# Reshaping a minibinder for a PPOX class F420-dependent oxidoreductase

The binder covers a surface of strands and loops on a PPOX class F420-dependent oxidoreductase from the Terrabacteria group. A tryptophan lies at the center, with a glycine-containing loop and nonpolar side chains on one side and a positively charged patch on the other. The 88-residue helical minibinder meets this surface mainly with its first helix, assisted by the end of its second.

Target sequence: MTSIPASHRLLLDAQVGVLATVSATGAPQATALWFLFDEADGAVRFSLNTARQKTKNLRTRPEASFLVLDPANPYRTIELRGSVEVAPDDDYAFAAQVGAKYGGVDLRTMDQPGETRVVATLRPRKVLTWGE

Starting binder: DKEIRKKIFELQFKVNYLLDIIQDNFADDDKVGIKLAATLYRFLLQLIDLMENGNYEEKVKYYKIINKEFREFKKEFDKELEEELRRQ

Structure prediction before any mutation:
Amino acid sequence: MTSIPASHRLLLDAQVGVLATVSATGAPQATALWFLFDEADGAVRFSLNTARQKTKNLRTRPEASFLVLDPANPYRTIELRGSVEVAPDDDYAFAAQVGAKYGGVDLRTMDQPGETRVVATLRPRKVLTWGE
Amino acid sequence: DKEIRKKIFELQFKVNYLLDIIQDNFADDDKVGIKLAATLYRFLLQLIDLMENGNYEEKVKYYKIINKEFREFKKEFDKELEEELRRQ
């Protein structure tokens, strides 16, 4: 797996990043979202609601790009490209790990009735950095 | 101090949730959806900055202001979403 350069590692502690997914028609779509970087395996993971378009996109076209900019210097960026694996998180175990990063927010209480969560795992095949 | 940080993140989640709802339900070139998203991104940027740069008193003060503005905006958002869903 491609490693995260030490020069840009702290960008992965940011509050939000941008995930780009590809719709069934081939159109790219990008949104801001919460994320969790796992230093042990080098993956970035997202707690996604099953009802969202981005989740549907990833289920049919797993290629994605994930970008974080430094708000103090937006020319300083890190981008992770790779294929995303989607797995169930029906018991919200992964969502709780995300909530811990964000002040202990309980994602189960924030979702609408009937919605469930998945964990989307991006293991980078390519890491691109700008600005040093 | 933990409690105000959690409230700010909860509001950030609510903003992100509505941005996702726009993506799910409005066409990319829909002017109403674009306008709603612009306001939501402004809320998101304010909340991120407050978390990064606000001291405790600033967090308490500006959370209350932003949350009040968000609640008023949410009324407009819900009306526009309801109208959009009826058209579908």

All structures and binding effects here are computed predictions, not experimental findings. Each variant is built on, and compared with, the best design so far, called the current lead.

## Q12Y

Binder Q12, in helix 1, hydrogen bonds to target Q15 and W34 and rests against the tryptophan. Tyrosine here is strongly disfavored by the calculation. No reliable pose emerges, perhaps because a bulky ring cannot reproduce the amide's hydrogen bonds.

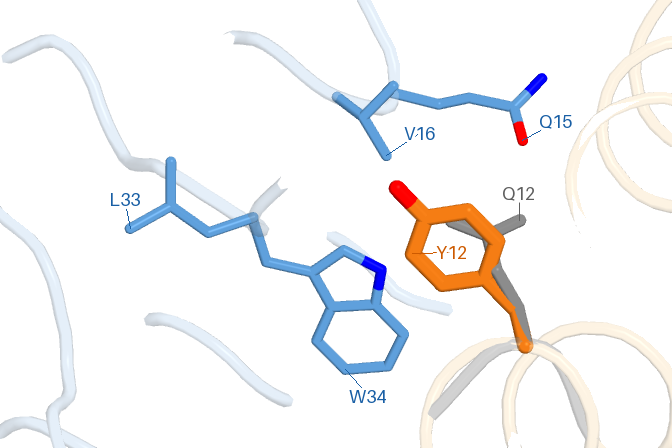
Q12Y laid onto the earlier pose near target Q15 and W34, with the old side chain gray, the new one orange and target residues blue. These views use one predicted model apiece and draw its polar contacts as dashes; the text follows the consensus of the predictions, so the two can differ.

## Q12N and F13D

This variant shortens binder Q12 and replaces neighboring F13, which lies against target W34, L107 and M110. Predicted binding is reduced. The binder adopts a different pose, with N12 hydrogen bonding to the backbone of target A32 and D13 forming a salt bridge with target R52. These polar contacts apparently do not repay the loss of the original ones.

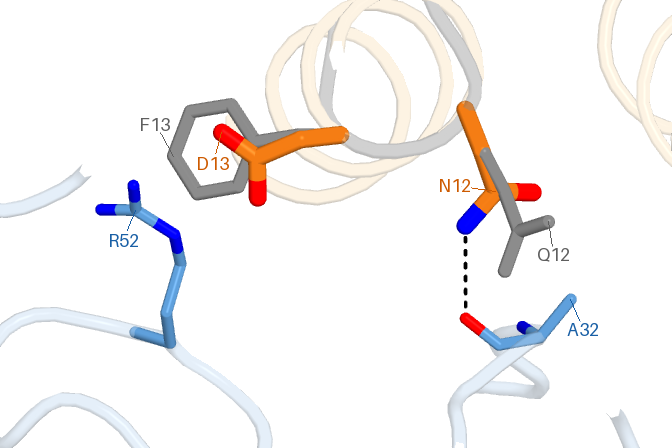
Q12N and F13D near target A32 and R52, with the old binder laid onto the new pose.

## F9V

Binder F9, in helix 1, nestles among target Q15, W34, Y102 and G103. Valine is predicted to impair binding severely. The model cannot place the binder with confidence, suggesting that a small branched side chain fails to span this site.

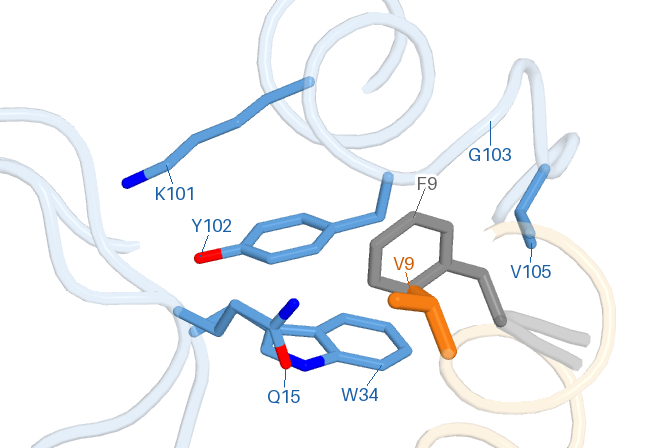
F9V beside target Q15, W34, Y102 and G103.

## F9A

Alanine trims the same binder ring, the neighbor of target W34 and Y102, to a methyl group. This too is far inferior by the score and leaves the pose uncertain. Alanine suits helices well, so lost packing is the likelier cause.

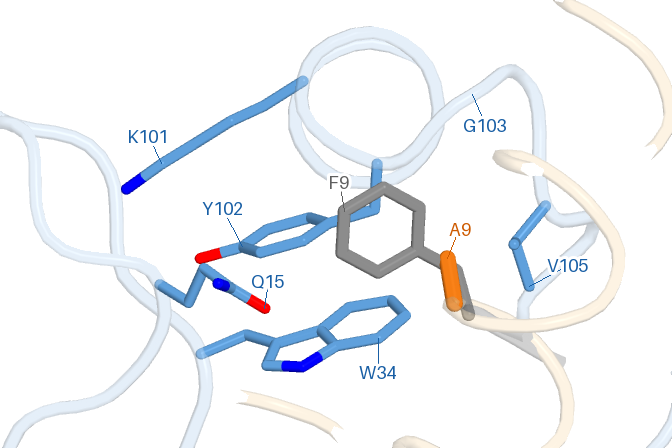
F9A beside target Q15, W34, Y102 and G103.

## D24R

Farther along helix 1, binder D24 forms a salt bridge with target R52 and hydrogen bonds to the backbone of Q53. Reversing its charge is expected to hurt greatly. No dependable pose remains. Arginine would probably repel target R52, and it cannot accept a hydrogen bond as aspartate does.

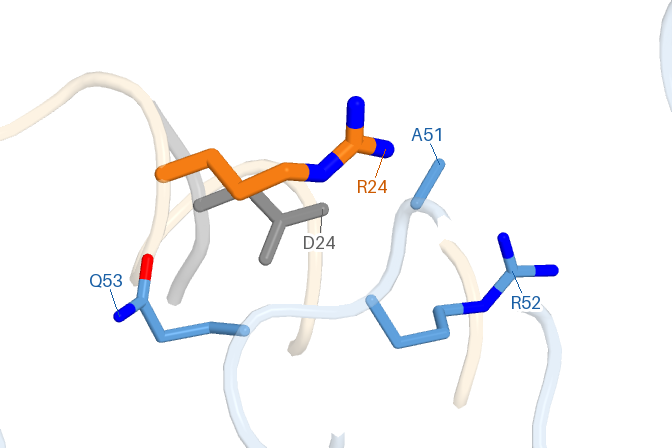
D24R beside target R52 and Q53.

## Q23N and E52D

Binder Q23 touches target Q29, while binder E52, in helix 2, hydrogen bonds to target Q15. Both lose a methylene group. Predicted binding is improved, and this variant becomes the current lead. N23 now lies against target T31, and D52 retains the bond to Q15. Shorter side chains may cost less to immobilize, but neither change can be credited separately.

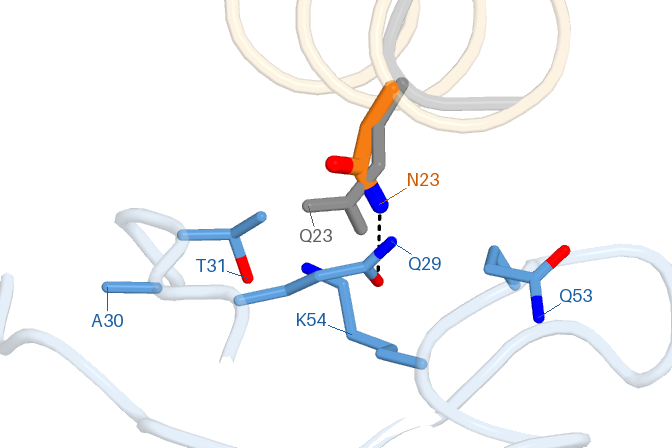
Q23N among target Q29, T31 and K54.

## K6F, I21V and D24L

Binder K6 lies along target G103, G104 and V105, binder I21 grazes target R52, and binder D24 pairs with that arginine. The calculation strongly disfavors the combination and finds no convincing pose. Losing the salt bridge is a plausible cause, though the other changes may contribute.

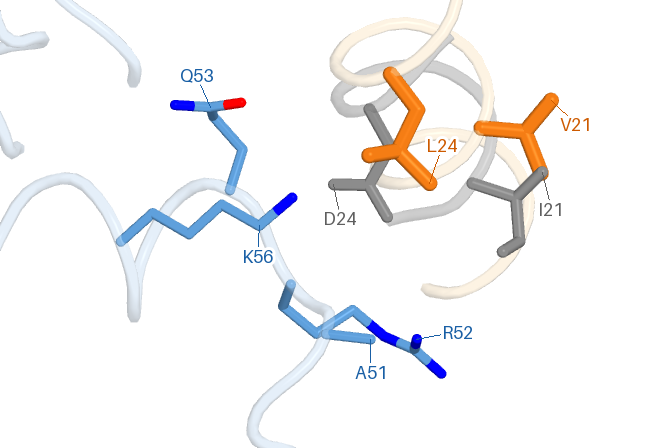
I21V and D24L near target R52 and Q53.

## E10K, D24L and D52Q

Binder E10 touches target V105, binder D24 holds target R52 and Q53, and binder D52 bonds to target Q15. Replacing all three sharply reduces predicted binding. The pose is unresolved. Each change removes a negative charge, which may be costly near the target's basic patch.

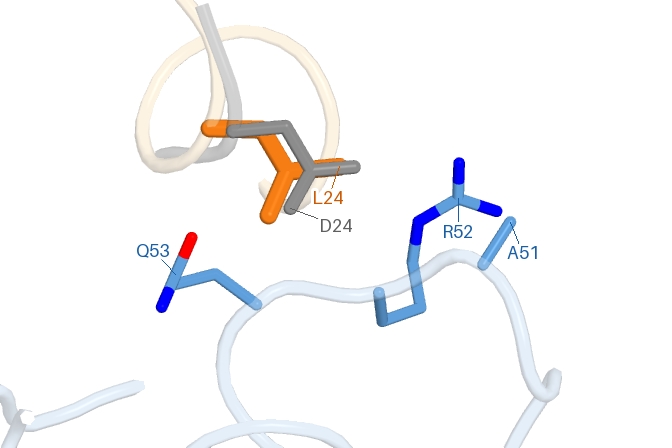
D24L laid onto the earlier pose near target R52 and Q53.

## D52Q

Here binder D52, the hydrogen bond partner of target Q15, changes alone. Predicted binding is essentially unchanged, and the current lead stays. Q52 only brushes Q15, so that bond seems dispensable. This points to E10K, D24L or both as the problem in the previous variant.

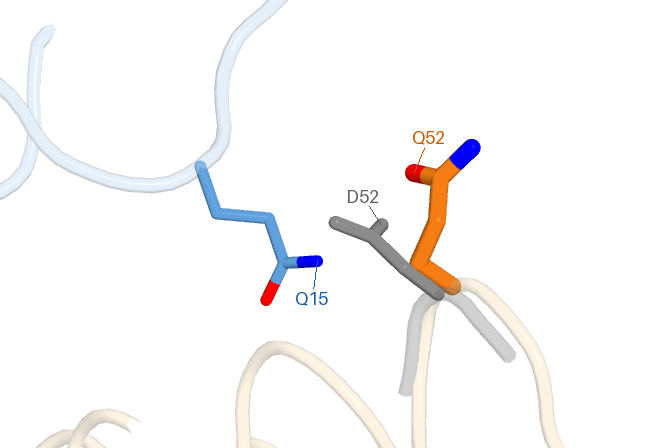
D52Q beside target Q15.

## Y17K and N23Y

Binder Y17 hydrogen bonds to target E115, and binder N23 touches target T31. The double change is far inferior by the score. It yields no trustworthy pose, although lysine could in principle pair with E115. Crowding at position 23 or loss of the ring at 17 might be responsible.

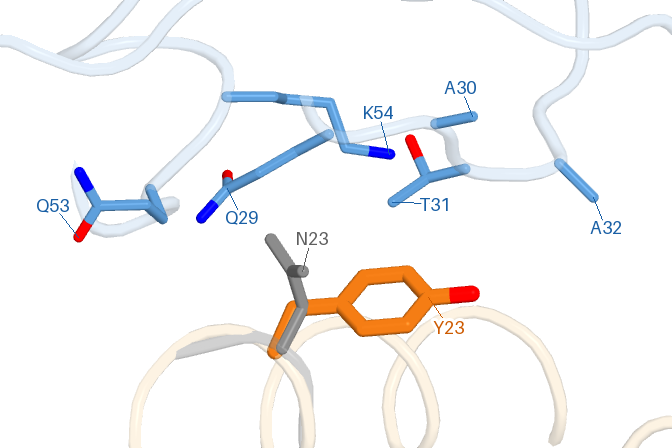
N23Y laid onto the earlier pose near target Q29, T31 and K54.

## I48W

Binder I48, in helix 2, contacts target Q15 and V16, and its backbone hydrogen bonds to Q15. Tryptophan is expected to hurt substantially. W48 keeps its hold on Q15 but trades V16 for target P71, while binder Q12 stops packing against target W34. The large ring may disturb the fit at the center.

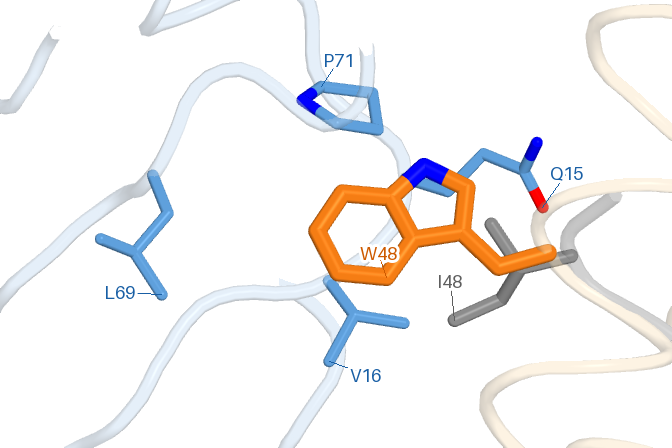
I48W near target Q15, V16 and P71.

## F13R

Binder F13 covers the nonpolar patch of target W34, L107 and M110. With arginine in its place, predicted binding is greatly reduced. No credible pose is found. Together with the earlier aspartate variant, this suggests that the patch suits a hydrophobic ring better than either charge.

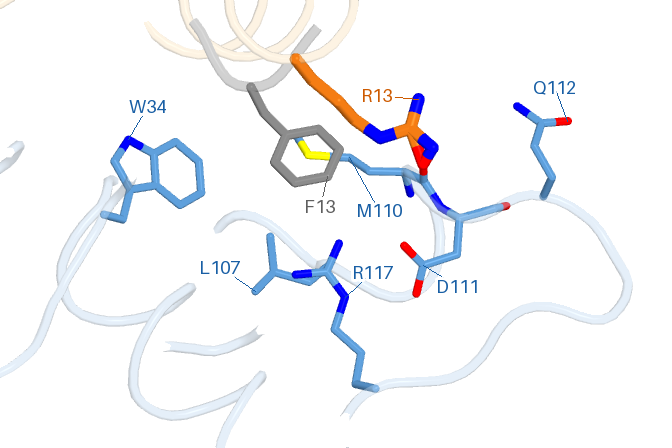
F13R near target W34, L107, M110 and R117.

## F9Y, I22T and E72K

Binder F9 contacts target Q15, W34, Y102 and G103, whereas binder I22 in helix 1 and E72 in helix 3 have no persistent target partners. The set is favored by the calculation, and all three changes enter the current lead. Y9 keeps the same neighbors, T22 and K72 stay off the interface, and binder D24 gains packing against target Q53. Tyrosine preserves the aromatic bulk that valine and alanine lacked, but the contacts do not reveal which change helps.

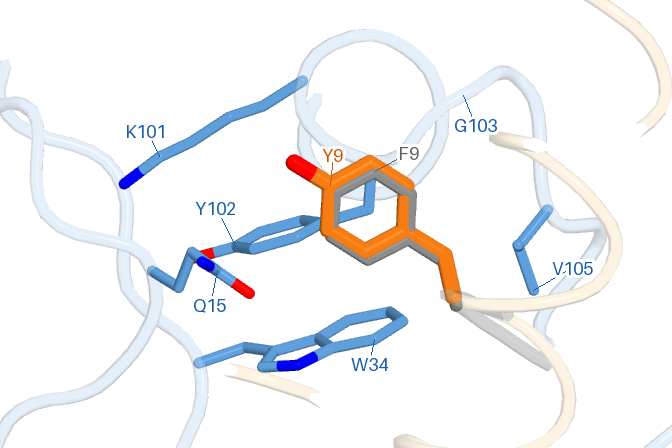
F9Y beside target Q15, W34, Y102 and G103.

## Y9E, Q12T and I48L

Binder Y9, Q12 and I48 all meet target Q15. The first two also touch target W34, and I48 reaches target V16. Changing them together is predicted to impair binding heavily, with no settled pose. Removing the ring at 9 and the amide at 12 fits the earlier losses, while leucine's own effect is unknown.

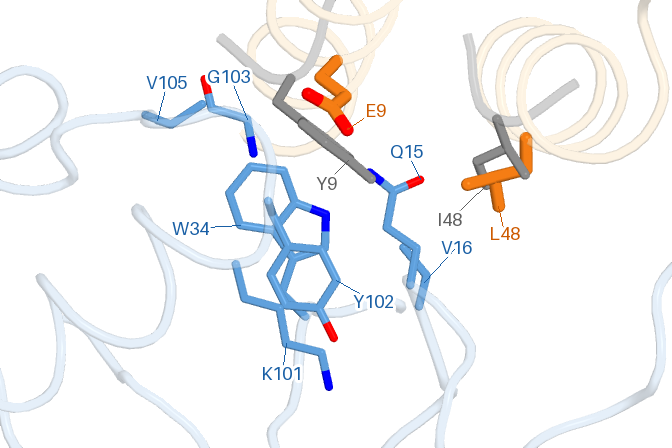
Y9E and I48L near target Q15, V16, W34 and Y102.

## N16D and D24E

Binder N16 sits at the edge of contact with target A32 and W34, and binder D24 engages target R52 and Q53. This pair is strongly disfavored by the calculation. The binder's placement becomes uncertain. Aspartate at 16 may bring charge into nonpolar surroundings, or glutamate at 24 may be too long despite keeping the charge.

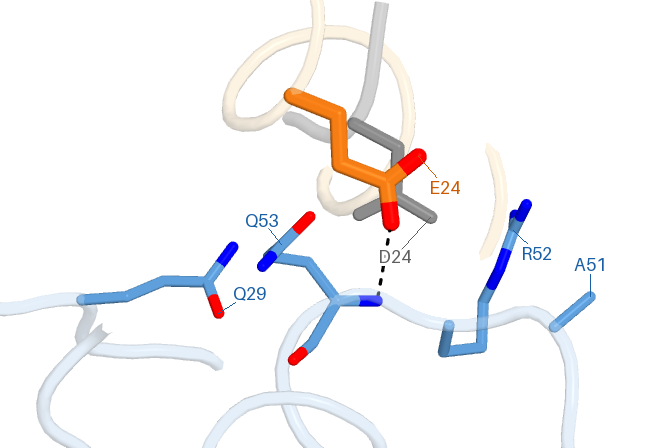
D24E near target R52 and Q53.

## K6R

Binder K6 runs along target G103, G104 and V105. Arginine is neither superior nor inferior by the score and is not carried forward. R6 touches only G103, and binder F13 loses a contact with target R117. These peripheral contacts appear to matter little.

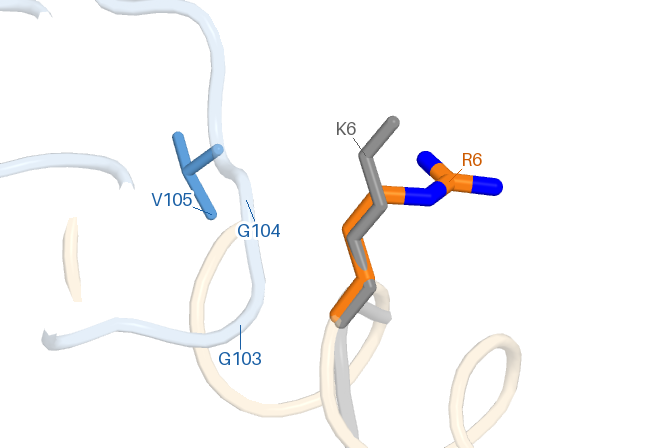
K6R beside target G103, G104 and V105.

## N16L

Binder N16, in helix 1, makes only glancing contact with target A32 and W34. Leucine is predicted to improve binding greatly and joins the current lead. L16 packs against target A32, L33 and W34, probably filling a hydrophobic space that asparagine left underused. Binder Y17 gains contact with target M110 but loses its hydrogen bond to E115, while binder K6 and F13 let go of target G104 and R117, respectively. The new packing seems to outweigh these losses.

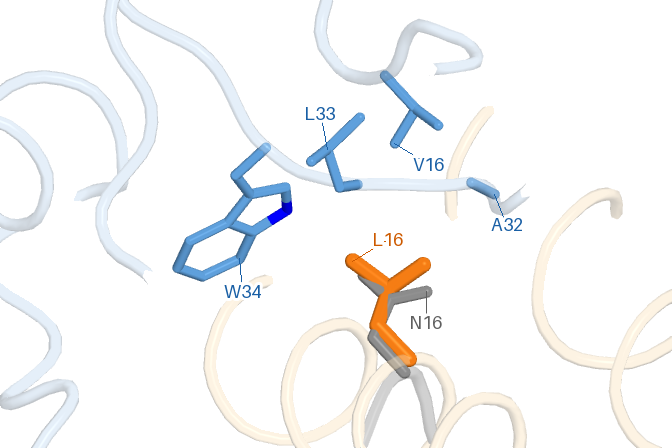
N16L beside target A32, L33 and W34.

## M51I and R71K

Binder M51, in helix 2, rests on target Q15, and binder R71, in helix 3, has no lasting target contact. Predicted binding stays about the same, so the current lead is retained. I51 still touches Q15 and K71 remains away from the target, consistent with both being conservative changes.

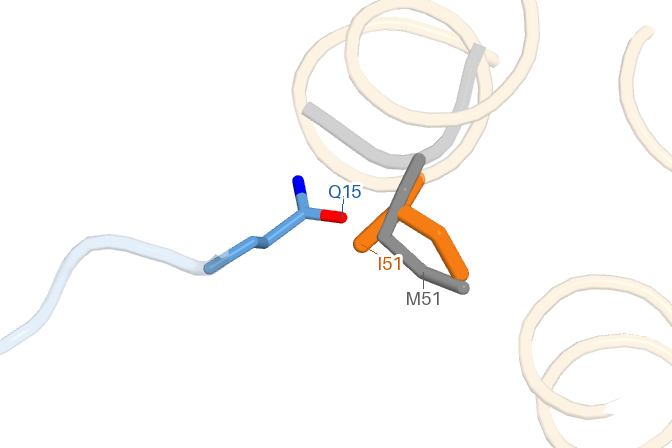
M51I beside target Q15.

## D20E, I21Q and I48N

Binder D20 touches target R52 and forms a salt bridge with K54. Binder I21 skims the same arginine, and binder I48 contacts target Q15 and V16. The combination is expected to hurt. E20 keeps the salt bridge and adds packing against K54, Q21 remains marginal, and N48 keeps its Q15 contacts but loses V16. Since W48 also lost V16, that hydrophobic contact may matter, though this variant does not isolate it.

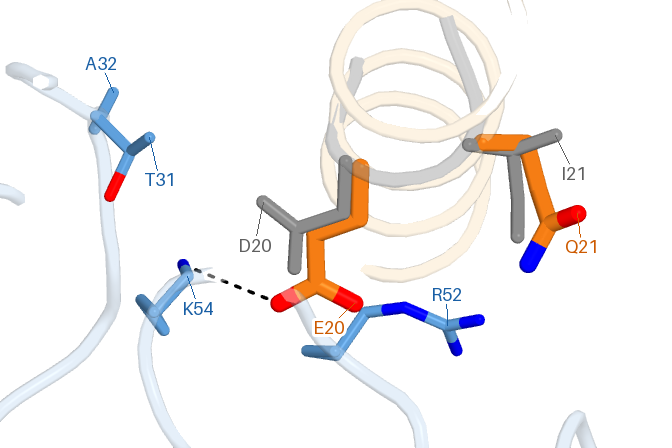
D20E and I21Q near target R52 and K54.

## The final design

The best design is the N16L variant, which also carries F9Y, I22T, Q23N, E52D and E72K. It is far superior to the starting binder by the score, and its interface is predicted with confidence.

Final binder: DKEIRKKIYELQFKVLYLLDITNDNFADDDKVGIKLAATLYRFLLQLIDLMDNGNYEEKVKYYKIINKEFRKFKKEFDKELEEELRRQ

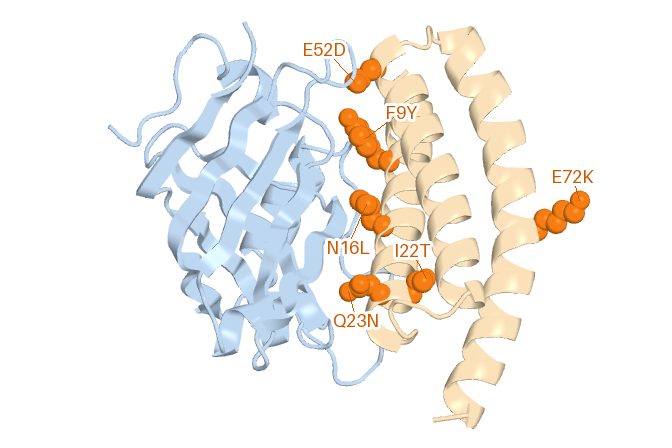
The final complex, with the target pale blue, the binder pale orange and side chains that differ from the start as orange spheres.

## What this target wants from a binder

The predictions favor a helix that surrounds target W34 with well-fitted side chains. On the binder, that means an aromatic ring at 9, glutamine at 12 to hydrogen bond with target Q15 and W34, phenylalanine at 13 against target L107 and M110, and leucine at 16 over target A32 and L33. Leucine at 16 gives the clearest predicted gain from a single change.

At the basic patch, the predictions favor keeping binder D24 opposite target R52 and Q53, with an acidic residue at 20 paired with target K54. In helix 2, they favor isoleucine at 48 against target V16. Binder positions 6, 51 and 52 tolerate the conservative changes tried.

The changes to avoid, by these calculations, are small side chains at binder position 9, bulky rings at 12 or 48, charge at 13 and positive charge at 24.